# Editing a minibinder against a Mangrovimonas DUF306 protein

The starting design was a helical minibinder of 89 residues with no reliably predicted position on its target, a DUF306 domain-containing protein from Mangrovimonas. All structures and outcomes here came from computation, and none from experiment.

Target sequence: MLTACKSSKQTTSSNNNTTSISLTDTPWKLVELQGQKITDMTPQPYLYLDSKTNRAGGNSGCNGFGGSYTLENDYGIKLSGLISTMKACPDMSTEKAFLKVLESVDNYTIVNGVLSLNKAKMATLAKFEVDQSVMD

Starting binder: GKKKLTKKQRKRMKDILKRLKKLAKKIKEAKEDGEEMVKLYEKQEKLILELMEILSAFNGAFGPNPKKPDAQKAFDDFEKVYDEVKKAQ

Computed backbone of the complex, before any changes:
């Protein structure tokens, strides 16, 4: 149960003033990869981080993947042990690039419901939005 | 397409998990044998990939899925065996 301060956190009528979306246990739909919008993939790739098991999973397109993650400090993240199925899918270059980005990132931010996965001094490598339907 | 794994899929997944447990035991017993160890890890990887294929065909993805109880249970069972395999390494 969250308790809100009077001065900053909860407003009575607006959901946009609360930025309490959790990195973990949230279905993150991939919407941008290495600066390119991802709009035409079916299924759309997604990432899910399970807080109970520290397992990462999802799909990179028509292939599934799984592995582990660790969190360091408030913003550090490392994904490791990523393996995936090897089906021939319509957009294999995007699928391979997504998995490679996941292996290379080391930090994240969440701003206005958008998860960004970053590598240190480089630009954001991937952006995600919450989408409950990707796990249906 | 139903929300549930088929009986055949469930049986195959149980068989894969059983074989992964056997491999974890063999890996633990052969831990200092480099060449045998490589072969055991290759067999393990093939079985894990097959399990991922079954779940991905049903679920569209691999990993936990609280919206699909059959997929969640299958993933939980996999996690228990996978943790045993990882501890053996």
């Amino acid at each position: 149960m969250l308790t809100a301060c009077k001065s900053s956190k909860q407003t009575t009528s607006s959901n946009n003033n609360t930025t309490s979306i959790s990195l973990t246990d949230t279905p993150w739909k991939l919407v941008e990869l290495q600066g390119q919008k991802i709009t035409d993939m079916t299924p759309q790739p997604y990432l899910y981080l399970d807080s109970k098991t520290n397992r990462a999973g999802g799909n990179s397109g028509c292939n599934g993947f799984g592995g582990s993650y660790t969190l360091e400090n408030d913003y550090g993240i490392k994904l490791s042990g990523l393996i995936s199925t090897m089906k021939a899918c319509p957009d294999m270059s995007t699928e391979k690039a997504f998995l490679k980005v996941l292996e290379s990132v080391d930090n994240y931010t969440i701003v206005n419901g958008v998860l960004s996965l970053n590598k240190a001094k480089m630009a954001t490598l991937a952006k995600f939005e919450v989408d409950q339907s990707v796990m249906d | 397409g139903k929300k549930k794994l088929t009986k055949k899929q469930r049986k195959r997944m149980k068989d894969i998990l059983k074989r992964l447990k056997k491999l974890a035991k063999k890996i633990k017993e052969a831990k200092e044998d480099g060449e045998e160890m490589v072969k055991l890890y290759e067999k393990q990887e093939k079985l894990i990939l097959e399990l991922m294929e079954i779940l991905s065909a049903f679920n569209g993805a691999f990993g936990p899925n609280p919206k699909k109880p059959d997929a969640q249970k299958a993933f939980d069972d996999f996690e228990k065996v996978y943790d045993e395999v990882k501890k053996a390494q």

Each variant was built from, and compared with, the best binder so far, called the parent sequence.

1. Glutamate 53 to arginine seemed to diminish predicted affinity. The edit reversed a charge on helix 2, but neither version settled convincingly on the target, so no contacts could explain the drop. The parent sequence stayed.

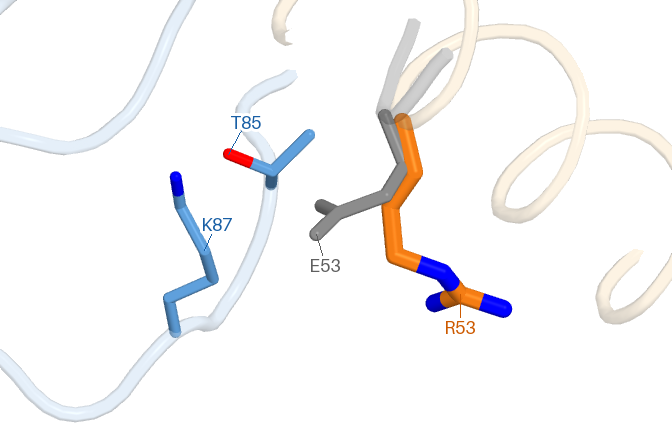
Glutamate 53 to arginine near target Thr85 and Lys87, with the old side chain gray, the new one orange and target residues blue. Here and below, any dashes link polar atoms that lie close in one sampled model; the text counts only contacts that most of the models share.

2. Checked in silico, lysine 68 to tyrosine, glutamine 72 to arginine, aspartate 76 to glutamate and glutamate 79 to methionine together looked like a large upgrade. The binder now had a defined position. Its loop residue Tyr68 lay against target Asp136 and hydrogen-bonded to that residue's backbone. On helix 3, Glu76 formed a salt bridge with target Arg55, despite the like charge of target Asp50 nearby. Met79 rested on target Arg55 and Gly67, while Arg72 found no lasting partner. No edit could be credited alone, and all four entered the parent sequence.

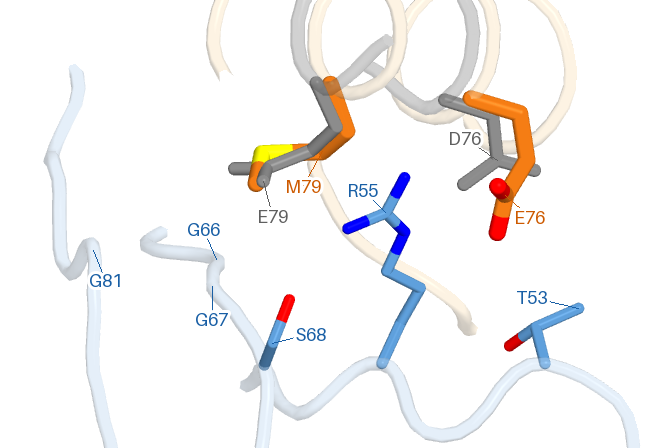
Glutamate 79 to methionine and aspartate 76 to glutamate near target Arg55 and Gly67, with the old binder overlaid on the new pose.

3. The tyrosine 82 to arginine change hurt predicted binding badly. From helix 3, Tyr82 had covered target Gly81 and Ile83, a nonpolar patch probably ill suited to a charge. The variant's placement became uncertain, and it was dropped.

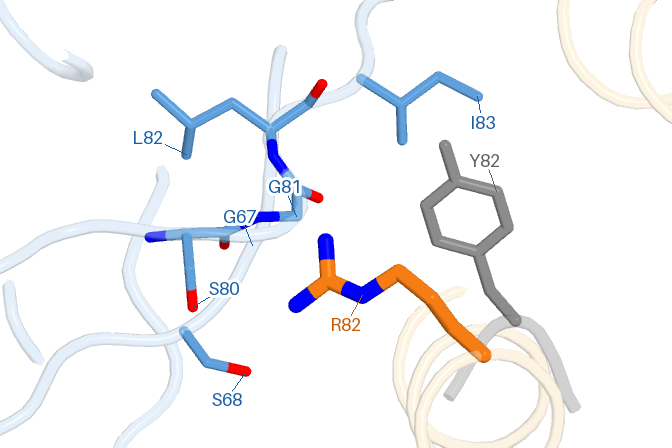
Tyrosine 82 to arginine, overlaid on the earlier pose near target Gly81 and Ile83.

4. Asparagine 65 to glutamate seemed to diminish modelled affinity sharply. In the binder's loop, Asn65 had touched target Met135 and hydrogen-bonded to its backbone. Glutamate is longer and lacks the amide's hydrogen-bond donor, which may be why no clear pose remained. Asparagine stayed.

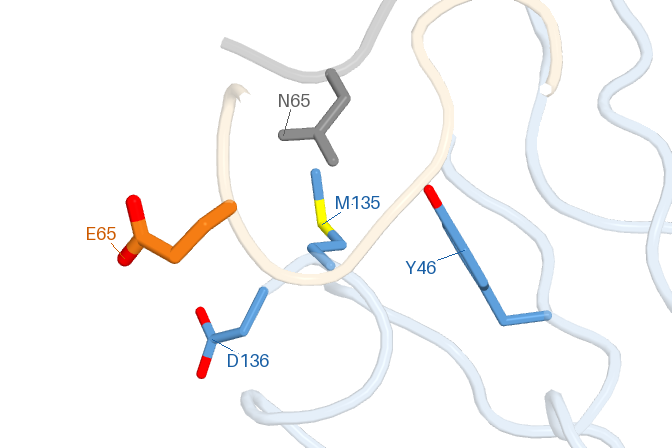
Asparagine 65 to glutamate, overlaid on the earlier pose near target Tyr46, Met135 and Asp136.

5. In silico, leucine 49 to lysine looked like an upgrade. Both side chains only grazed target Met86 from helix 2, and binder Tyr68 lost its hydrogen bond to target Asp136, so the contacts did not explain the gain. Lys49 joined the parent sequence.

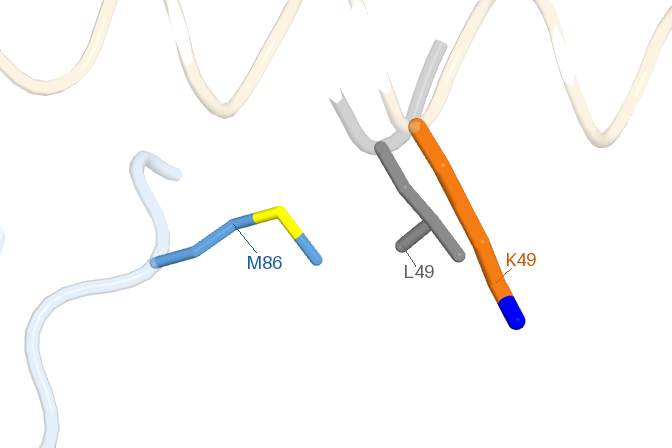
Leucine 49 to lysine beside target Met86.

6. Changing methionine 52 to isoleucine, asparagine 59 to arginine, proline 64 to tyrosine and methionine 79 to glutamate greatly hurt predicted binding. Binder Met52 had sat against target Ile83, Thr85 and Met86, and Pro64 against target Tyr48, Ala56 and Gly57. Binder Asn59 had made only glancing contacts, while Met79 had covered target Arg55 and Gly67. With three packing sites altered, the pose became unreliable, though the blame could not be divided. None was kept.

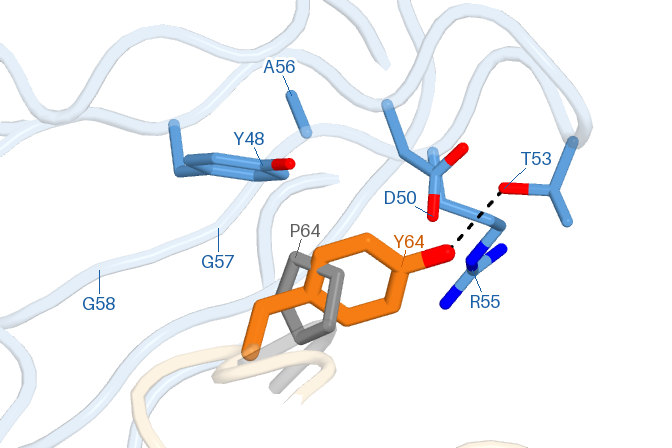
Proline 64 to tyrosine near target Tyr48, Ala56 and Gly57.

7. Lysine 49 to arginine, leucine 55 to histidine, asparagine 59 to leucine and tyrosine 82 to methionine seemed to cut computed affinity steeply. The first three positions lost their faint contacts, and Met82 reached target Ile83 but no longer Gly81. The binder shifted, separating its Met52 and Ser56 from target Met86 and its Phe62 from target Thr85, and bringing its Arg72 near the like charge of target Lys52. Any of these could have contributed, and the set was discarded.

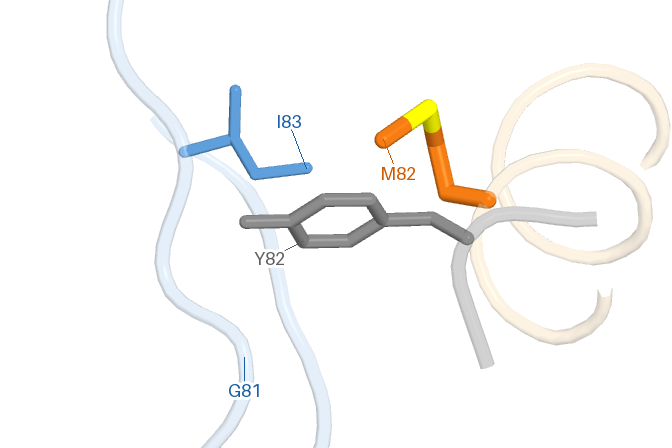
Tyrosine 82 to methionine beside target Gly81 and Ile83.

8. Checked computationally, serine 56 to threonine looked like a wash. Both hydroxyl-bearing residues hydrogen-bonded from helix 2 to the backbone of target Met86, which may explain the tolerance. Threonine added packing against target Thr85, Met86 and Lys87, and binder Tyr68 regained its hydrogen bond, without evident benefit. Serine stayed.

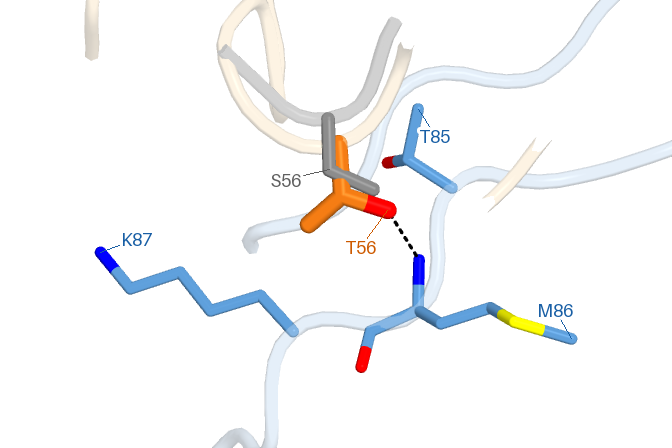
Serine 56 to threonine beside target Thr85, Met86 and Lys87.

9. The lysine 67 to arginine change hurt modelled binding. This loop position kept its salt bridge with target Asp136, adding hydrogen bonds to target Gln132 and contact with Met135. Elsewhere the binder gained contacts too, but its Met52 and Ser56 let go of target Met86, and its Phe62 traded target Thr85 for Ile83. The losses may have outweighed the gains, and lysine remained.

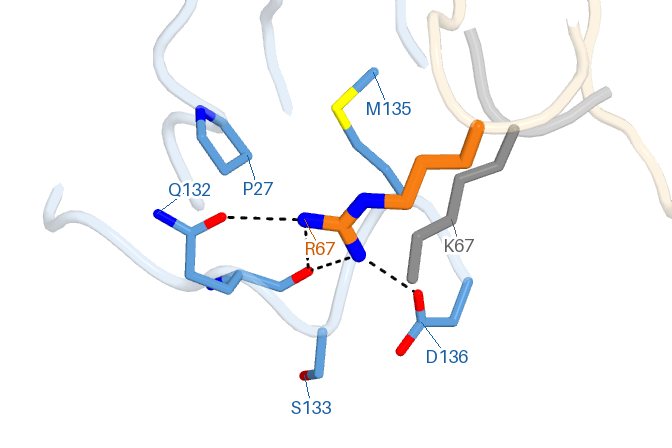
Lysine 67 to arginine near target Gln132, Met135 and Asp136.

10. Tyrosine 82 to leucine seemed to diminish predicted affinity greatly. Leucine missed target Gly81 and only brushed Ile83, while binder Pro64 lost target Tyr48. Taken with the arginine variant, this suggested that the site needed the ring's broad face, which a smaller nonpolar group could not replace. Tyrosine stayed.

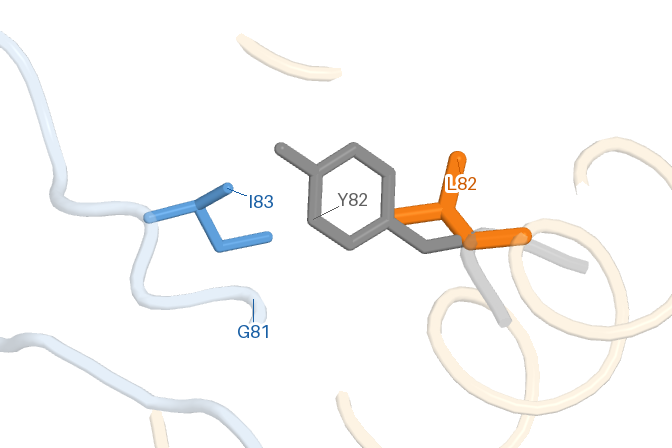
Tyrosine 82 to leucine beside target Gly81 and Ile83.

11. Tested in silico, glutamate 53 to lysine looked like an upgrade. Glutamate had scarcely reached target Met86, whereas lysine lay against it, plausibly through its long hydrocarbon stem. Positive charge alone was a doubtful explanation, since arginine had fared worse here, albeit in a design with no settled pose. Lys53 entered the parent sequence.

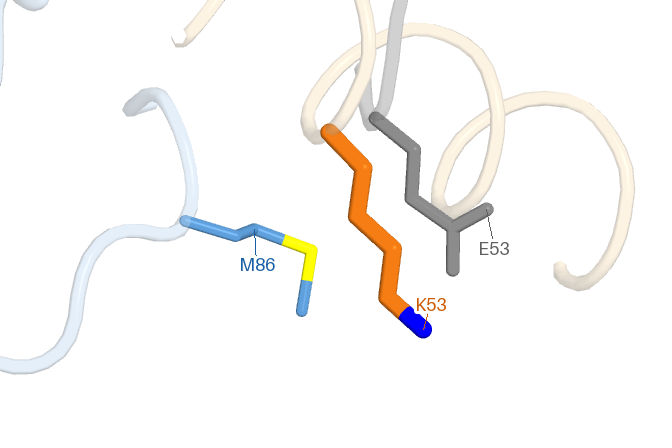
Glutamate 53 to lysine beside target Met86.

12. The methionine 79 to tryptophan change severely hurt predicted binding. Tryptophan retained target Arg55 and Gly67 and also reached Gly66 and Ile83. However, binder Met52 and Lys53 lost target Met86, and binder Asn65 lost a hydrogen bond to target Tyr46. The bulky ring probably disturbed the wider fit, and methionine was retained.

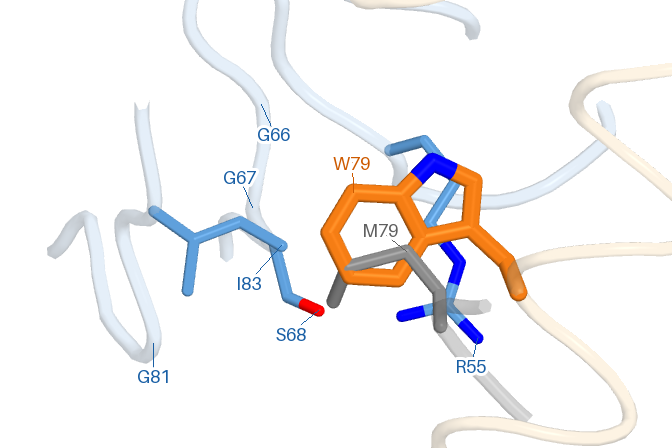
Methionine 79 to tryptophan near target Arg55, Gly66, Gly67 and Ile83.

13. Glutamate 36 to glutamine, phenylalanine 62 to isoleucine, proline 64 to leucine and glutamate 76 to aspartate seemed to lower computed affinity sharply. Position 36 had no stable target partner, and Ile62 preserved contacts with target Gly64, Phe65 and Thr85. Leu64 exchanged target Gly57 for Arg55, while the shorter Asp76 lost the salt bridge to that arginine. Binder Lys53 also lost target Met86, and Asn65 its bond to target Tyr46. No single cause was isolated, and all four were dropped.

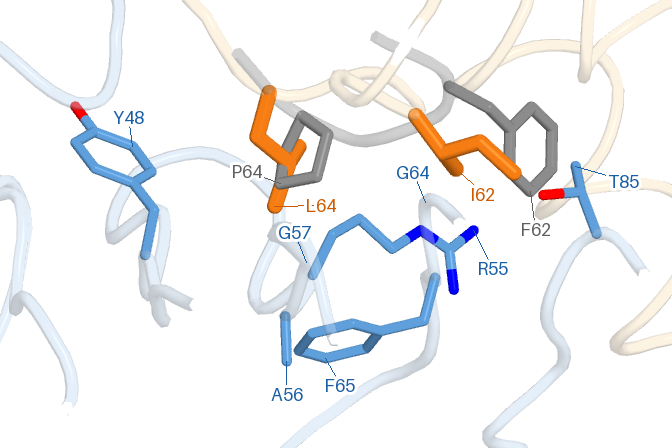
Proline 64 to leucine and phenylalanine 62 to isoleucine near target Tyr48, Arg55, Phe65 and Thr85.

14. Checked alone in silico, proline 64 to tyrosine looked like a major downgrade. Tyrosine kept target Tyr48, reached Arg55 and hydrogen-bonded to Asp50 and Thr53, but left Ala56 and Gly57. Compact, rigid proline probably suited those small strand residues and steadied the binder's loop. It stayed.

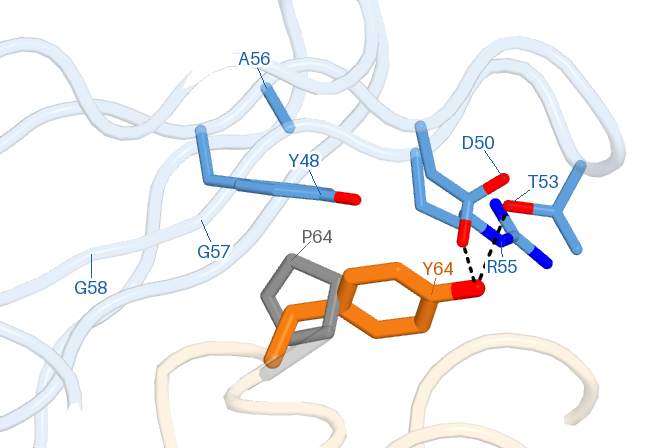
Proline 64 to tyrosine among target Tyr48, Asp50, Thr53, Ala56 and Gly57.

15. The phenylalanine 62 to methionine change hurt modelled binding. From the loop, methionine still met target Gly64 and Phe65 but missed Thr85. Despite some new contacts elsewhere, binder Lys53 and Ser56 lost target Met86, and Pro64 lost target Tyr48. The stiffer ring may have seated the loop better, and it was retained.

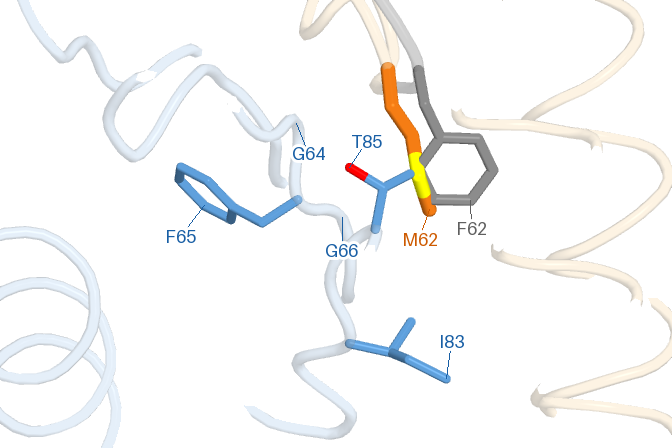
Phenylalanine 62 to methionine near target Gly64, Phe65 and Thr85.

16. Glutamate 36 to lysine seemed to leave predicted affinity intact. Neither residue consistently touched the target from this part of helix 2, which probably made the charge reversal unimportant. The parent sequence was unchanged.

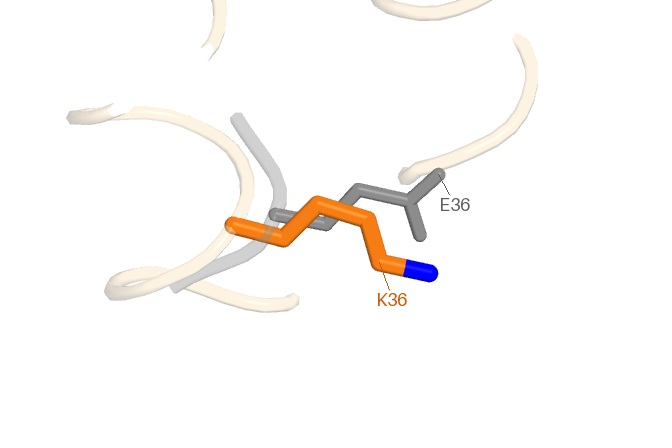
Glutamate 36 to lysine, with no target residue close enough to draw.

The best design was variant 11, which ranked far above the start and carried Lys49, Lys53, Tyr68, Arg72, Glu76 and Met79.

Final binder: GKKKLTKKQRKRMKDILKRLKKLAKKIKEAKEDGEEMVKLYEKQEKLIKELMKILSAFNGAFGPNPKYPDARKAFEDFMKVYDEVKKAQ

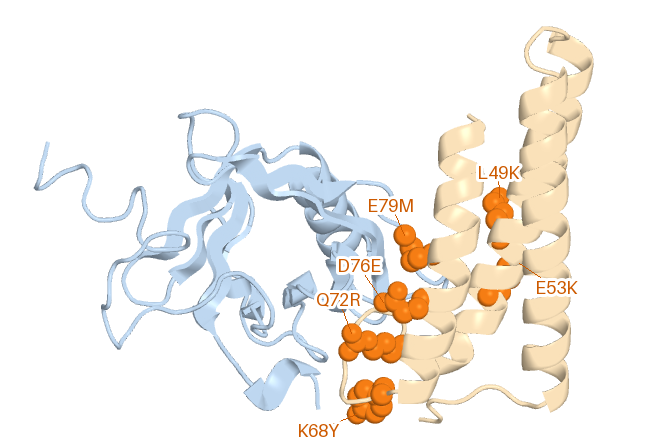
The final complex, with the target pale blue, the binder pale orange and side chains that differ from the start as orange spheres.

The predictions favored a binder that held three areas together. On helix 2, they favored long side chains, Lys49, Met52 and Lys53, around target Met86, with serine or threonine at 56 bonding to its backbone. In the loop, they favored aromatic Phe62 against target Phe65 and Thr85, compact Pro64 over target Ala56 and Gly57, and the Asn65 amide bonding to target Tyr46 and Met135. Binder Lys67 and Tyr68 met target Asp136.

On helix 3, they favored flexible Met79 over target Arg55 and Gly67, and the Tyr82 ring over target Gly81 and Ile83. Binder Phe75 and Phe78 added packing, while Glu76 and Asp83 paired with target Arg55, and Arg72 with target Asp50, though none of these five was tested alone.

The binder edits to avoid, by these predictions, were removing the rings at 62 or 82, adding bulk at 64 or 79, and placing glutamate at 65 or arginine at 67. Extra local contacts did not pay off when the hold on target Met86 loosened with them.